# Side-chain edits in a minibinder for a Coriobacteriia PIN domain protein

The target is a PIN domain-containing protein from Coriobacteriia.

Target sequence: MPSQQTSLLVDTNIWLDYFLANRPAHAAAMSFMLFAHEHGYPLLYPTAIVKDVFYLTANAFKRDMCNENGRLTERDAAAATEIAWGCVGNMREQATAVGSDESDLWTACGLCNLHNDLEDNLIVAAAQRSNATYLITSDELLIKHAPVAALTPSDALTLLQADMA

Starting binder sequence: MDISGLTEKEKEKLKNIRLKKVRALMKRLKKIKDKELVKKAAEYFKRAMGMPEEFFKEFIKQLKE

Computed backbone of the complex, before any changes:
């Protein structure tokens, strides 16, 4: 056994792809997440992204309801909110939060010349501090340039499947 | 999601993983007295999450328990 099990830090957009079936990358995110869960790979997420997942899923559900029904009732909005809470609960059940630390900001600021996106750099910092084996992201610039091993869900699935063969 | 070619054991595993994906929502919905709210949330959850019909039937069954 290696001294550390392979762990996978999953960024915001991958969680959204996973929860929202109308996103183009949903199938890839679903396959990756199901494989990781089935084979016991630890999944991580930065605590800081939870608010984004909550509000973006709630808003996506509200938008879908409004488009379908022509309006958004109070009951519709309440249903969308309950589903968003369910998504957050699901994250907590299947993954482990990486708490925020001041050093994440120091690291993120130090990365600005390499990658000019504060939120992405904070996610990279969390991946480094938690010793995540892979950052799971769809951001091509992070994959090419980040100081952590970064993979798409599809590439991570392929790599993990090959490692088990 | 394409499940063709999967064994019955693999299909059951996938079903169980998907049910765990919705467990937190199920716990919340079971505590709500407003049955119309519960029905609406379950229907939208099915569509938004791409839940197959067979898993949705099991979700509804467990929700009523």
């Amino acid at each position: 056994m290696p001294s550390q099990q392979t762990s996978l830090l999953v960024d915001t957009n991958i969680w959204l792809d996973y929860f929202l079936a109308n996103r183009p990358a949903h199938a890839a995110a679903m396959s990756f997440m199901l494989f990781a869960h089935e084979h016991g790979y630890p999944l991580l997420y930065p605590t800081a992204i939870v608010k984004d997942v909550f509000y973006l899923t709630a808003n996506a559900f509200k938008r879908d309801m409004c488009n379908e029904n022509g309006r958004l009732t109070e009951r519709d909005a309440a249903a969308a909110t309950e589903i968003a809470w369910g998504c957050v609960g699901n994250m907590r059940e299947q993954a482990t939060a990486v708490g925020s630390d001041e050093s994440d900001l120091w690291t993120a600021c130090g990365l600005c010349n390499l990658h000019n996106d504060l939120e992405d750099n904070l996610i990279v910092a969390a991946a480094q501090r938690s010793n995540a084996t892979y950052l799971i992201t769809s951001d091509e610039l992070l994959i090419k340039h980040a100081p952590v091993a970064a993979l798409t869900p599809s590439d991570a699935l392929t790599l993990l499947q090959a490692d088990m063969a | 999601m394409d499940i063709s070619g999967l064994t019955e054991k693999e299909k059951e595993k996938l079903k169980n993983i998907r049910l765990k994906k919705v467990r937190a929502l199920m716990k919340r919905l079971k505590k709500i007295k407003d049955k119309e709210l519960v029905k609406k949330a379950a229907e939208y959850f099915k569509r938004a999450m791409g839940m197959p019909e067979e898993f949705f039937k099991e979700f509804i069954k467990q929700l009523k328990e």

Every structure here, and every verdict on whether an edit strengthens, weakens or maintains binding, is computed rather than measured.

## Round 1: I17F

If I17F is applied to the starting binder, binding is predicted to go up sharply. The starting design cannot be placed reliably on the target, so Ile17 offers no contacts for comparison. Phe17, in the binder's first helix, settles among target Tyr18, Met30, Met33, Leu34 and His37. A broad aromatic ring plausibly fills this largely nonpolar patch better than a smaller, branched side chain. The variant becomes the incumbent.

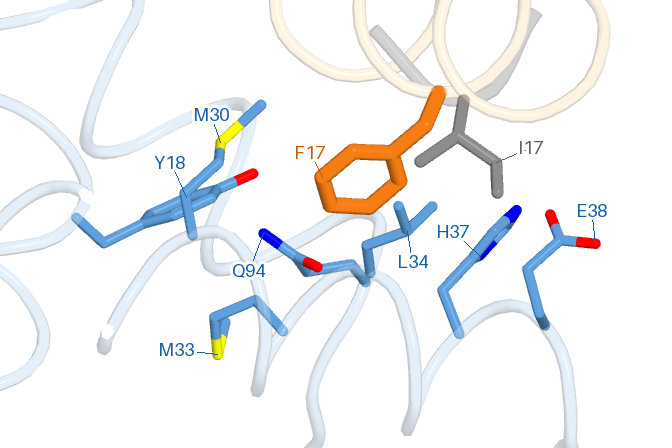
I17F beside target Tyr18, Met30, Met33, Leu34 and His37, with the old side chain gray, the new one orange and target residues blue. Here and below, any dashes link polar atoms that lie close in one sampled model; the text counts only contacts that most of the models share.

## Round 2: K21D+D34W

The K21D+D34W variant's predicted affinity, compared with the incumbent's, is far lower. In the incumbent, Lys21 of the first helix lies against target Tyr18 and Phe19 and hydrogen-bonds to that tyrosine's backbone, while the binder's loop residue Asp34 forms a salt bridge with target Arg75. The variant has no dependable bound structure. Aspartate probably cannot reproduce lysine's reach or hydrogen donation, and tryptophan lacks the charge for a salt bridge, but either edit could be responsible. Both are dropped.

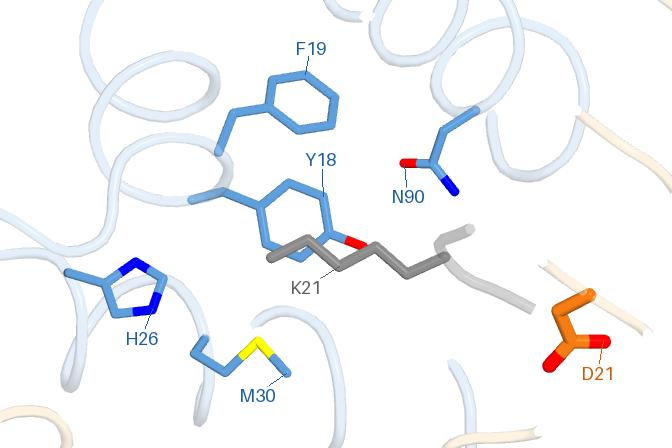
K21D, superimposed on the earlier design's pose, near target Tyr18, Phe19, His26, Met30 and Asn90.

## Round 3: L25T+R28L

With L25T+R28L installed, the design is expected to prove a far inferior binder. Both positions lie in the first helix. Leu25 rests on target Ile83, whereas threonine only grazes Ile83, Gly86 and Cys87. Leucine at binder position 28 keeps arginine's contact with target Trp85 but forfeits its salt bridge to Glu82. Looser packing and the lost charge pair may both contribute, and the incumbent stands.

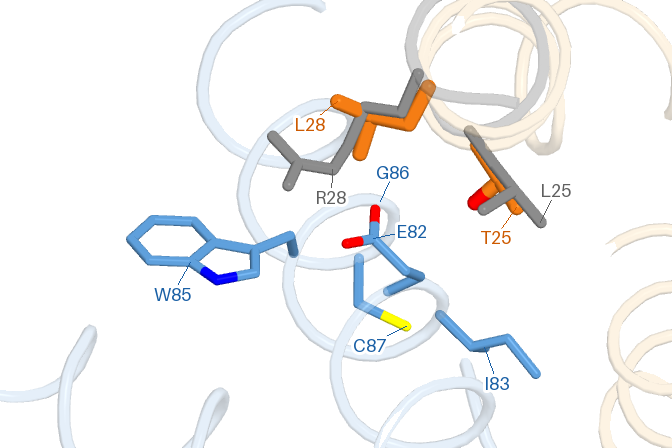
L25T+R28L with target Glu82, Ile83, Trp85, Gly86 and Cys87.

## Round 4: K40I+Y44T+F45V

Modelling K40I+Y44T+F45V suggests better binding to the target. All three edits fall in the second helix. Ile40 gives up lysine's salt bridge with target Asp76, stays against Arg75 and Ala79, and adds Met65. Thr44 loses tyrosine's hydrogen bond to target Asp64 but retains Phe61, Met65 and Ile83. Val45, like the phenylalanine before it, meets target Ile83.

Compact side chains may let the helix sit more comfortably on this hydrophobic surface, and binder Ala41 does shift its contact from target Ala79 to Ile83. No single edit can be credited, and all three are carried forward.

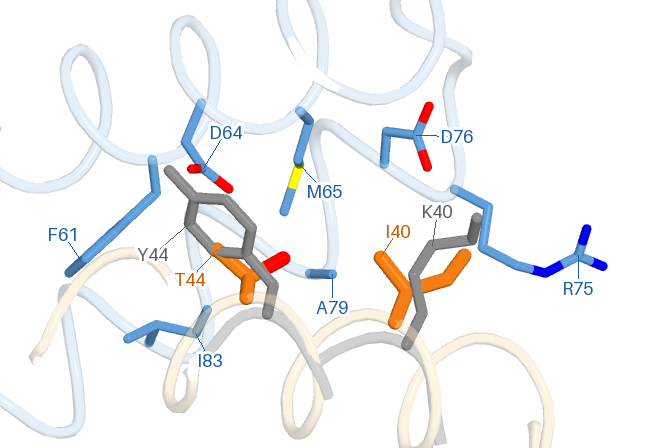
K40I and Y44T with target Phe61, Asp64, Met65, Arg75, Asp76, Ala79 and Ile83.

## Round 5: K20F

What K20F does to predicted binding is essentially nothing. Lys20, in the first helix, hydrogen-bonds to target His37. Phenylalanine loses that bond but spreads across His37, Glu93 and Gln94. The wider contact may simply offset the lost polar one, and the edit is not kept.

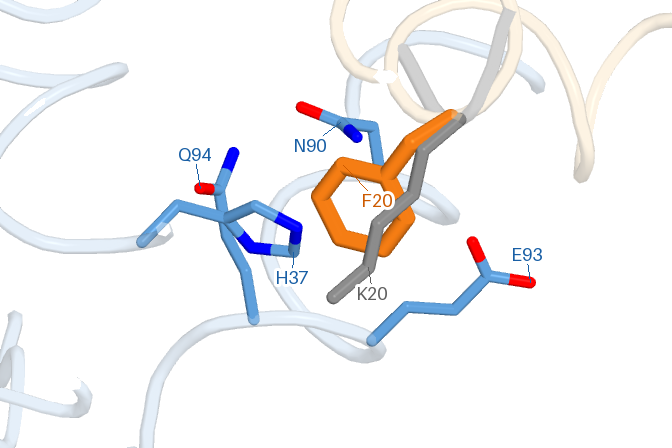
K20F with target His37, Asn90, Glu93 and Gln94.

## Round 6: L37D

If L37D is applied, computed binding stays about flat. Leu37, in the second helix, leans on target Arg75, Ala78 and Ala79, and aspartate exchanges this packing for a salt bridge with Arg75. Arginine offers both a nonpolar stem and a charged tip, which may explain why either partner serves. The incumbent keeps Leu37.

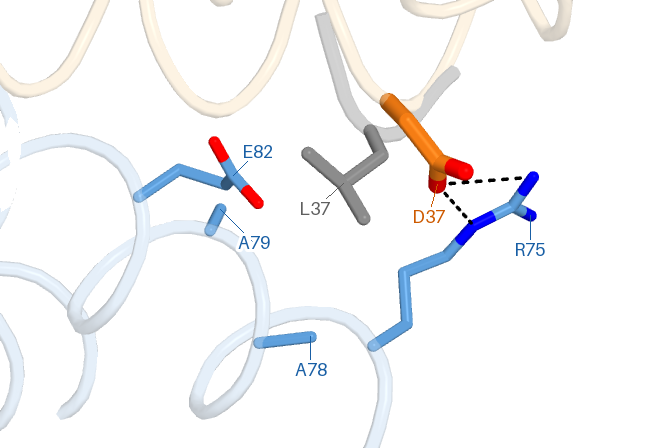
L37D with target Arg75, Ala78, Ala79 and Glu82.

## Round 7: R18Y+K20S

The R18Y+K20S variant's modelled affinity is higher than the incumbent's. In the binder's first helix, Tyr18 lies against target Met30, as arginine did. Ser20 surrenders lysine's contact with target His37 and only brushes Asn90 and Glu93. Elsewhere, binder Lys13 gains a salt bridge with target Glu38. An aromatic ring may suit methionine better than arginine does, but neither edit is tested alone. Both enter the incumbent.

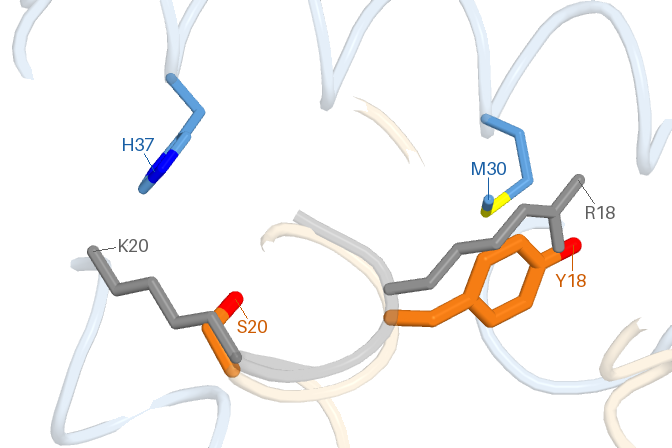
R18Y+K20S with target Met30 and His37.

## Round 8: M1K+K13E

With M1K+K13E installed, the design is predicted to be a roughly equivalent binder. At the binder's amino terminus, Met1 scarcely reaches target Met30, while lysine hydrogen-bonds to target His26. In the first helix, Glu13 replaces the salt bridge to target Glu38 with a pairing of like charges. The effects may cancel, or both may be small. Neither edit is retained.

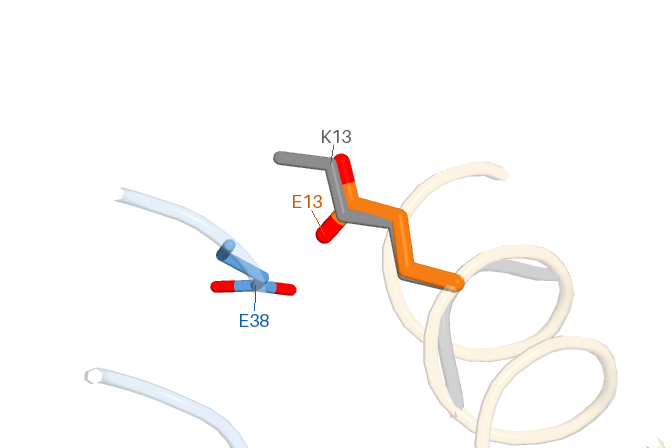
K13E with target Glu38.

## Round 9: S20F+K27E+I32L

Modelling S20F+K27E+I32L suggests essentially unchanged binding. Phe20 reaches target His37, Glu93 and Gln94, where serine makes little contact. Further along the first helix, Lys27 only skims target Glu93, and glutamate finds no lasting partner. In the binder's loop, Leu32 touches target Glu82 as isoleucine does. The added surface apparently brings no net benefit, and the incumbent remains.

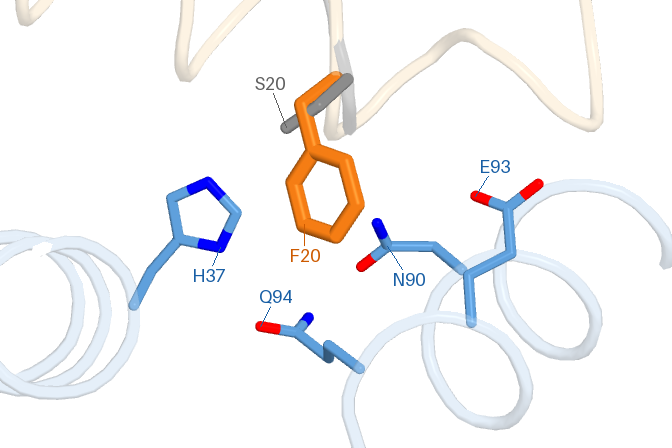
S20F with target His37, Asn90, Glu93 and Gln94.

## Round 10: R28S

What R28S does to predicted binding, relative to the incumbent, is reduce it. Arg28 pairs with target Glu82 and lies against Trp85, whereas serine hardly reaches Glu82. Binder Met49 also loses contact with target Phe19. This single edit indicates that the arginine matters, probably through both charge and length, and it agrees with round 3 without settling the share of L25T there. Arg28 stays.

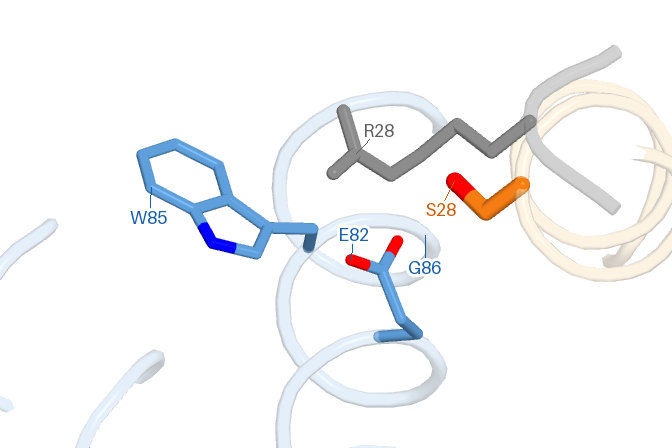
R28S with target Glu82, Trp85 and Gly86.

## Round 11: R23K+I32E

If R23K+I32E is applied, binding is expected to stay about level. Lys23, in the first helix, fails to keep arginine's salt bridge with target Glu93. Glu32 puts a negative charge beside target Glu82, where isoleucine supplies packing. Both changes look unfavorable, so the contacts do not explain the tolerance. The incumbent is unchanged.

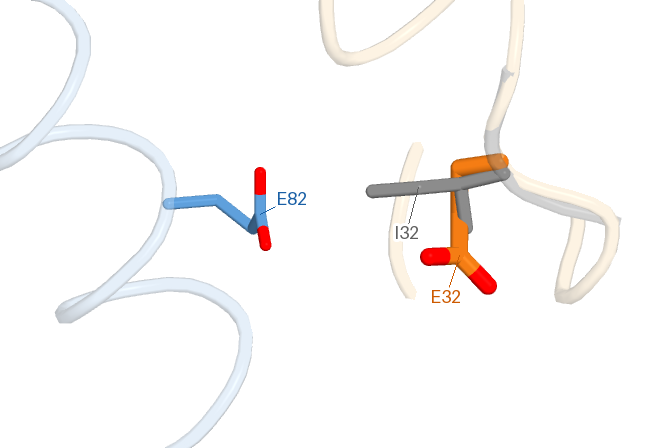
I32E with target Glu82.

## Round 12: K13Q+I32L

The K13Q+I32L variant's computed affinity is about the same as the incumbent's. Gln13 trades the salt bridge with target Glu38 for a hydrogen bond and packing, and Leu32 preserves the contact with target Glu82. As in round 8, a positive charge at binder position 13 seems dispensable. The edits are set aside.

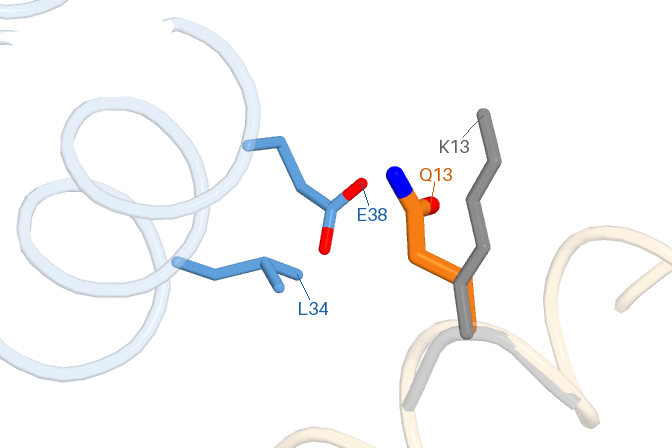
K13Q with target Leu34 and Glu38.

## Round 13: A48G

With A48G installed, the design is expected to prove a comparable binder. Ala48, in the second helix, touches target Phe61 and Asp64, and its backbone hydrogen-bonds to that of target Ala21. Glycine loses the packing but keeps the bond, suggesting that the methyl group contributes little. The incumbent retains alanine.

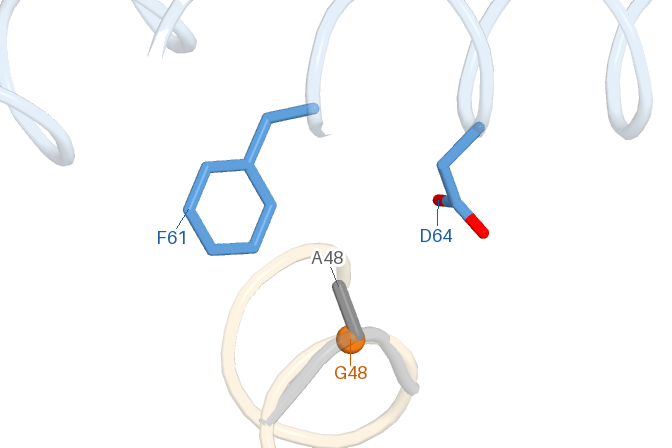
A48G with target Phe61 and Asp64.

## Round 14: K21P+R23K+A48M

Modelling K21P+R23K+A48M suggests much poorer binding. Pro21 still meets target Tyr18 and Phe19 but lacks lysine's hydrogen bond to the target backbone. Lys23 again loses the salt bridge to target Glu93. Met48 keeps alanine's contacts and adds target Ala60.

Proline is a natural suspect, since it disrupts helices and Lys21 is also replaced in round 2, while R23K is tolerated in round 11. Crowding by the larger methionine cannot be excluded, however. All three edits are discarded.

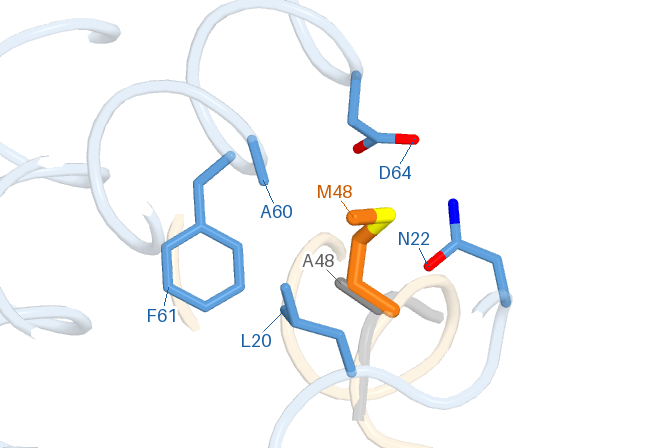
A48M with target Leu20, Asn22, Ala60, Phe61 and Asp64.

## Round 15: K13F

K13F does essentially nothing to predicted binding. Phenylalanine abandons the salt bridge with target Glu38 and instead lies across Leu34, His37 and Glu38, while binder Leu14 also reaches target Leu34. Position 13 appears to accept charged, polar and aromatic side chains alike. Lys13 stays.

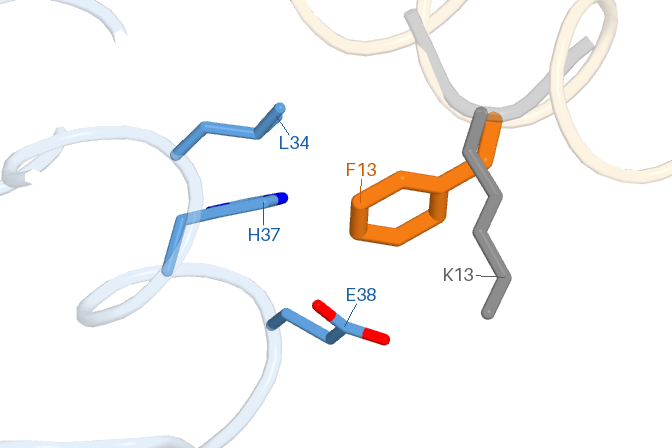
K13F with target Leu34, His37 and Glu38.

## Round 16: I32V+I40L

If I32V+I40L is applied, modelled binding holds roughly steady. The shorter Val32 nearly loses touch with target Glu82, which binder Leu29 now contacts. Leu40 keeps target Arg75 but lets go of Met65 and Ala79. The exact shape of these two binder side chains seems to matter little, and neither edit is adopted.

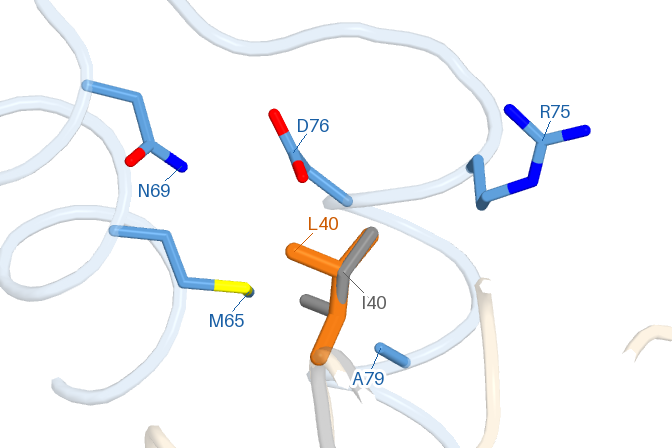
I40L with target Met65, Asn69, Arg75, Asp76 and Ala79.

## Round 17: S20F+R23K+A24S

The S20F+R23K+A24S variant's predicted affinity is much the same as the incumbent's. Phe20 again covers target His37, Glu93 and Gln94, and Lys23 gives up the salt bridge to that glutamate. Ser24, in the first helix, sits against target Gly89 as alanine does, presumably because it is still small enough to fit. The incumbent stands.

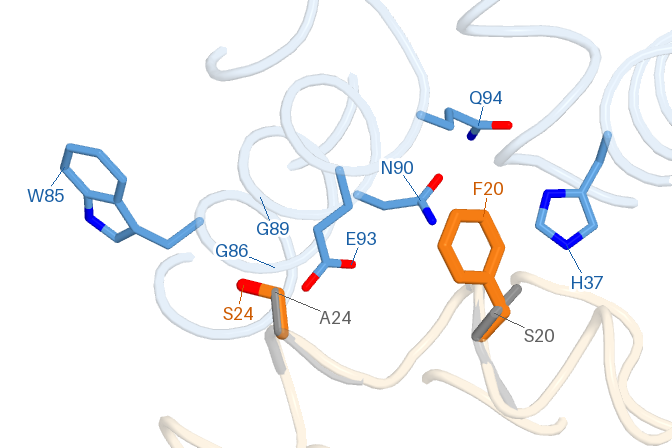
S20F and A24S with target His37, Trp85, Gly86, Gly89, Asn90, Glu93 and Gln94.

## The resulting design

The best design overall is that of round 7, which carries I17F+R18Y+K20S+K40I+Y44T+F45V. It has a confidently modelled interface and is predicted to bind far better than the starting design.

Final binder sequence: MDISGLTEKEKEKLKNFYLSKVRALMKRLKKIKDKELVKIAAETVKRAMGMPEEFFKEFIKQLKE

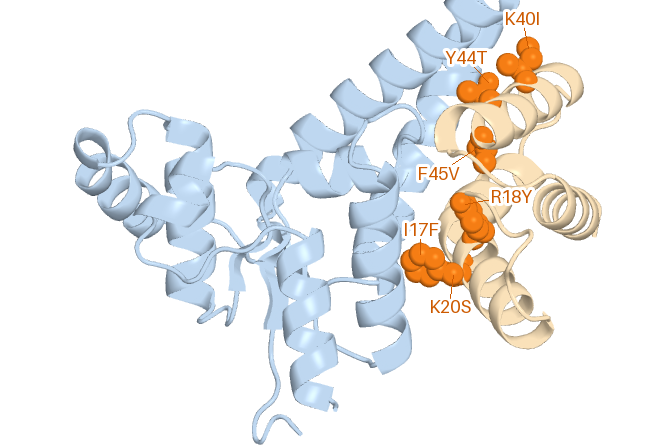
The whole final complex, with the target pale blue, the binder pale orange and side chains that differ from the start as orange spheres.

## What the target wants from a binder

On the binder's first helix, the predictions favor an aromatic anchor, Phe17, in the patch formed by target Tyr18, Met30, Met33, Leu34 and His37. They also favor the long, positive Arg28 against target Glu82 and Trp85. Single edits support both choices. Combined edits suggest keeping Lys21 for its hydrogen bond to the target backbone and the hydrophobic Leu25 against target Ile83. They also favor binder Tyr18, beside target Met30, in company with Ser20.

On the second helix, the predictions favor Ile40, Thr44 and Val45 as a set of compact, uncharged side chains facing target Phe61, Met65, Ala79 and Ile83. Alanine or glycine serves at binder position 48, where the backbone supplies the hydrogen bond.

Binder positions 13, 20, 23, 32 and 37 tolerate the substitutions tried, so a visible salt bridge or a larger contact patch is not in itself a sign of stronger predicted binding. The changes to avoid are shortening Arg28 and, on less direct evidence, placing aspartate or proline at position 21 or threonine at position 25. D34W and A48M appear only in variants predicted to bind far worse, and they merit the same caution.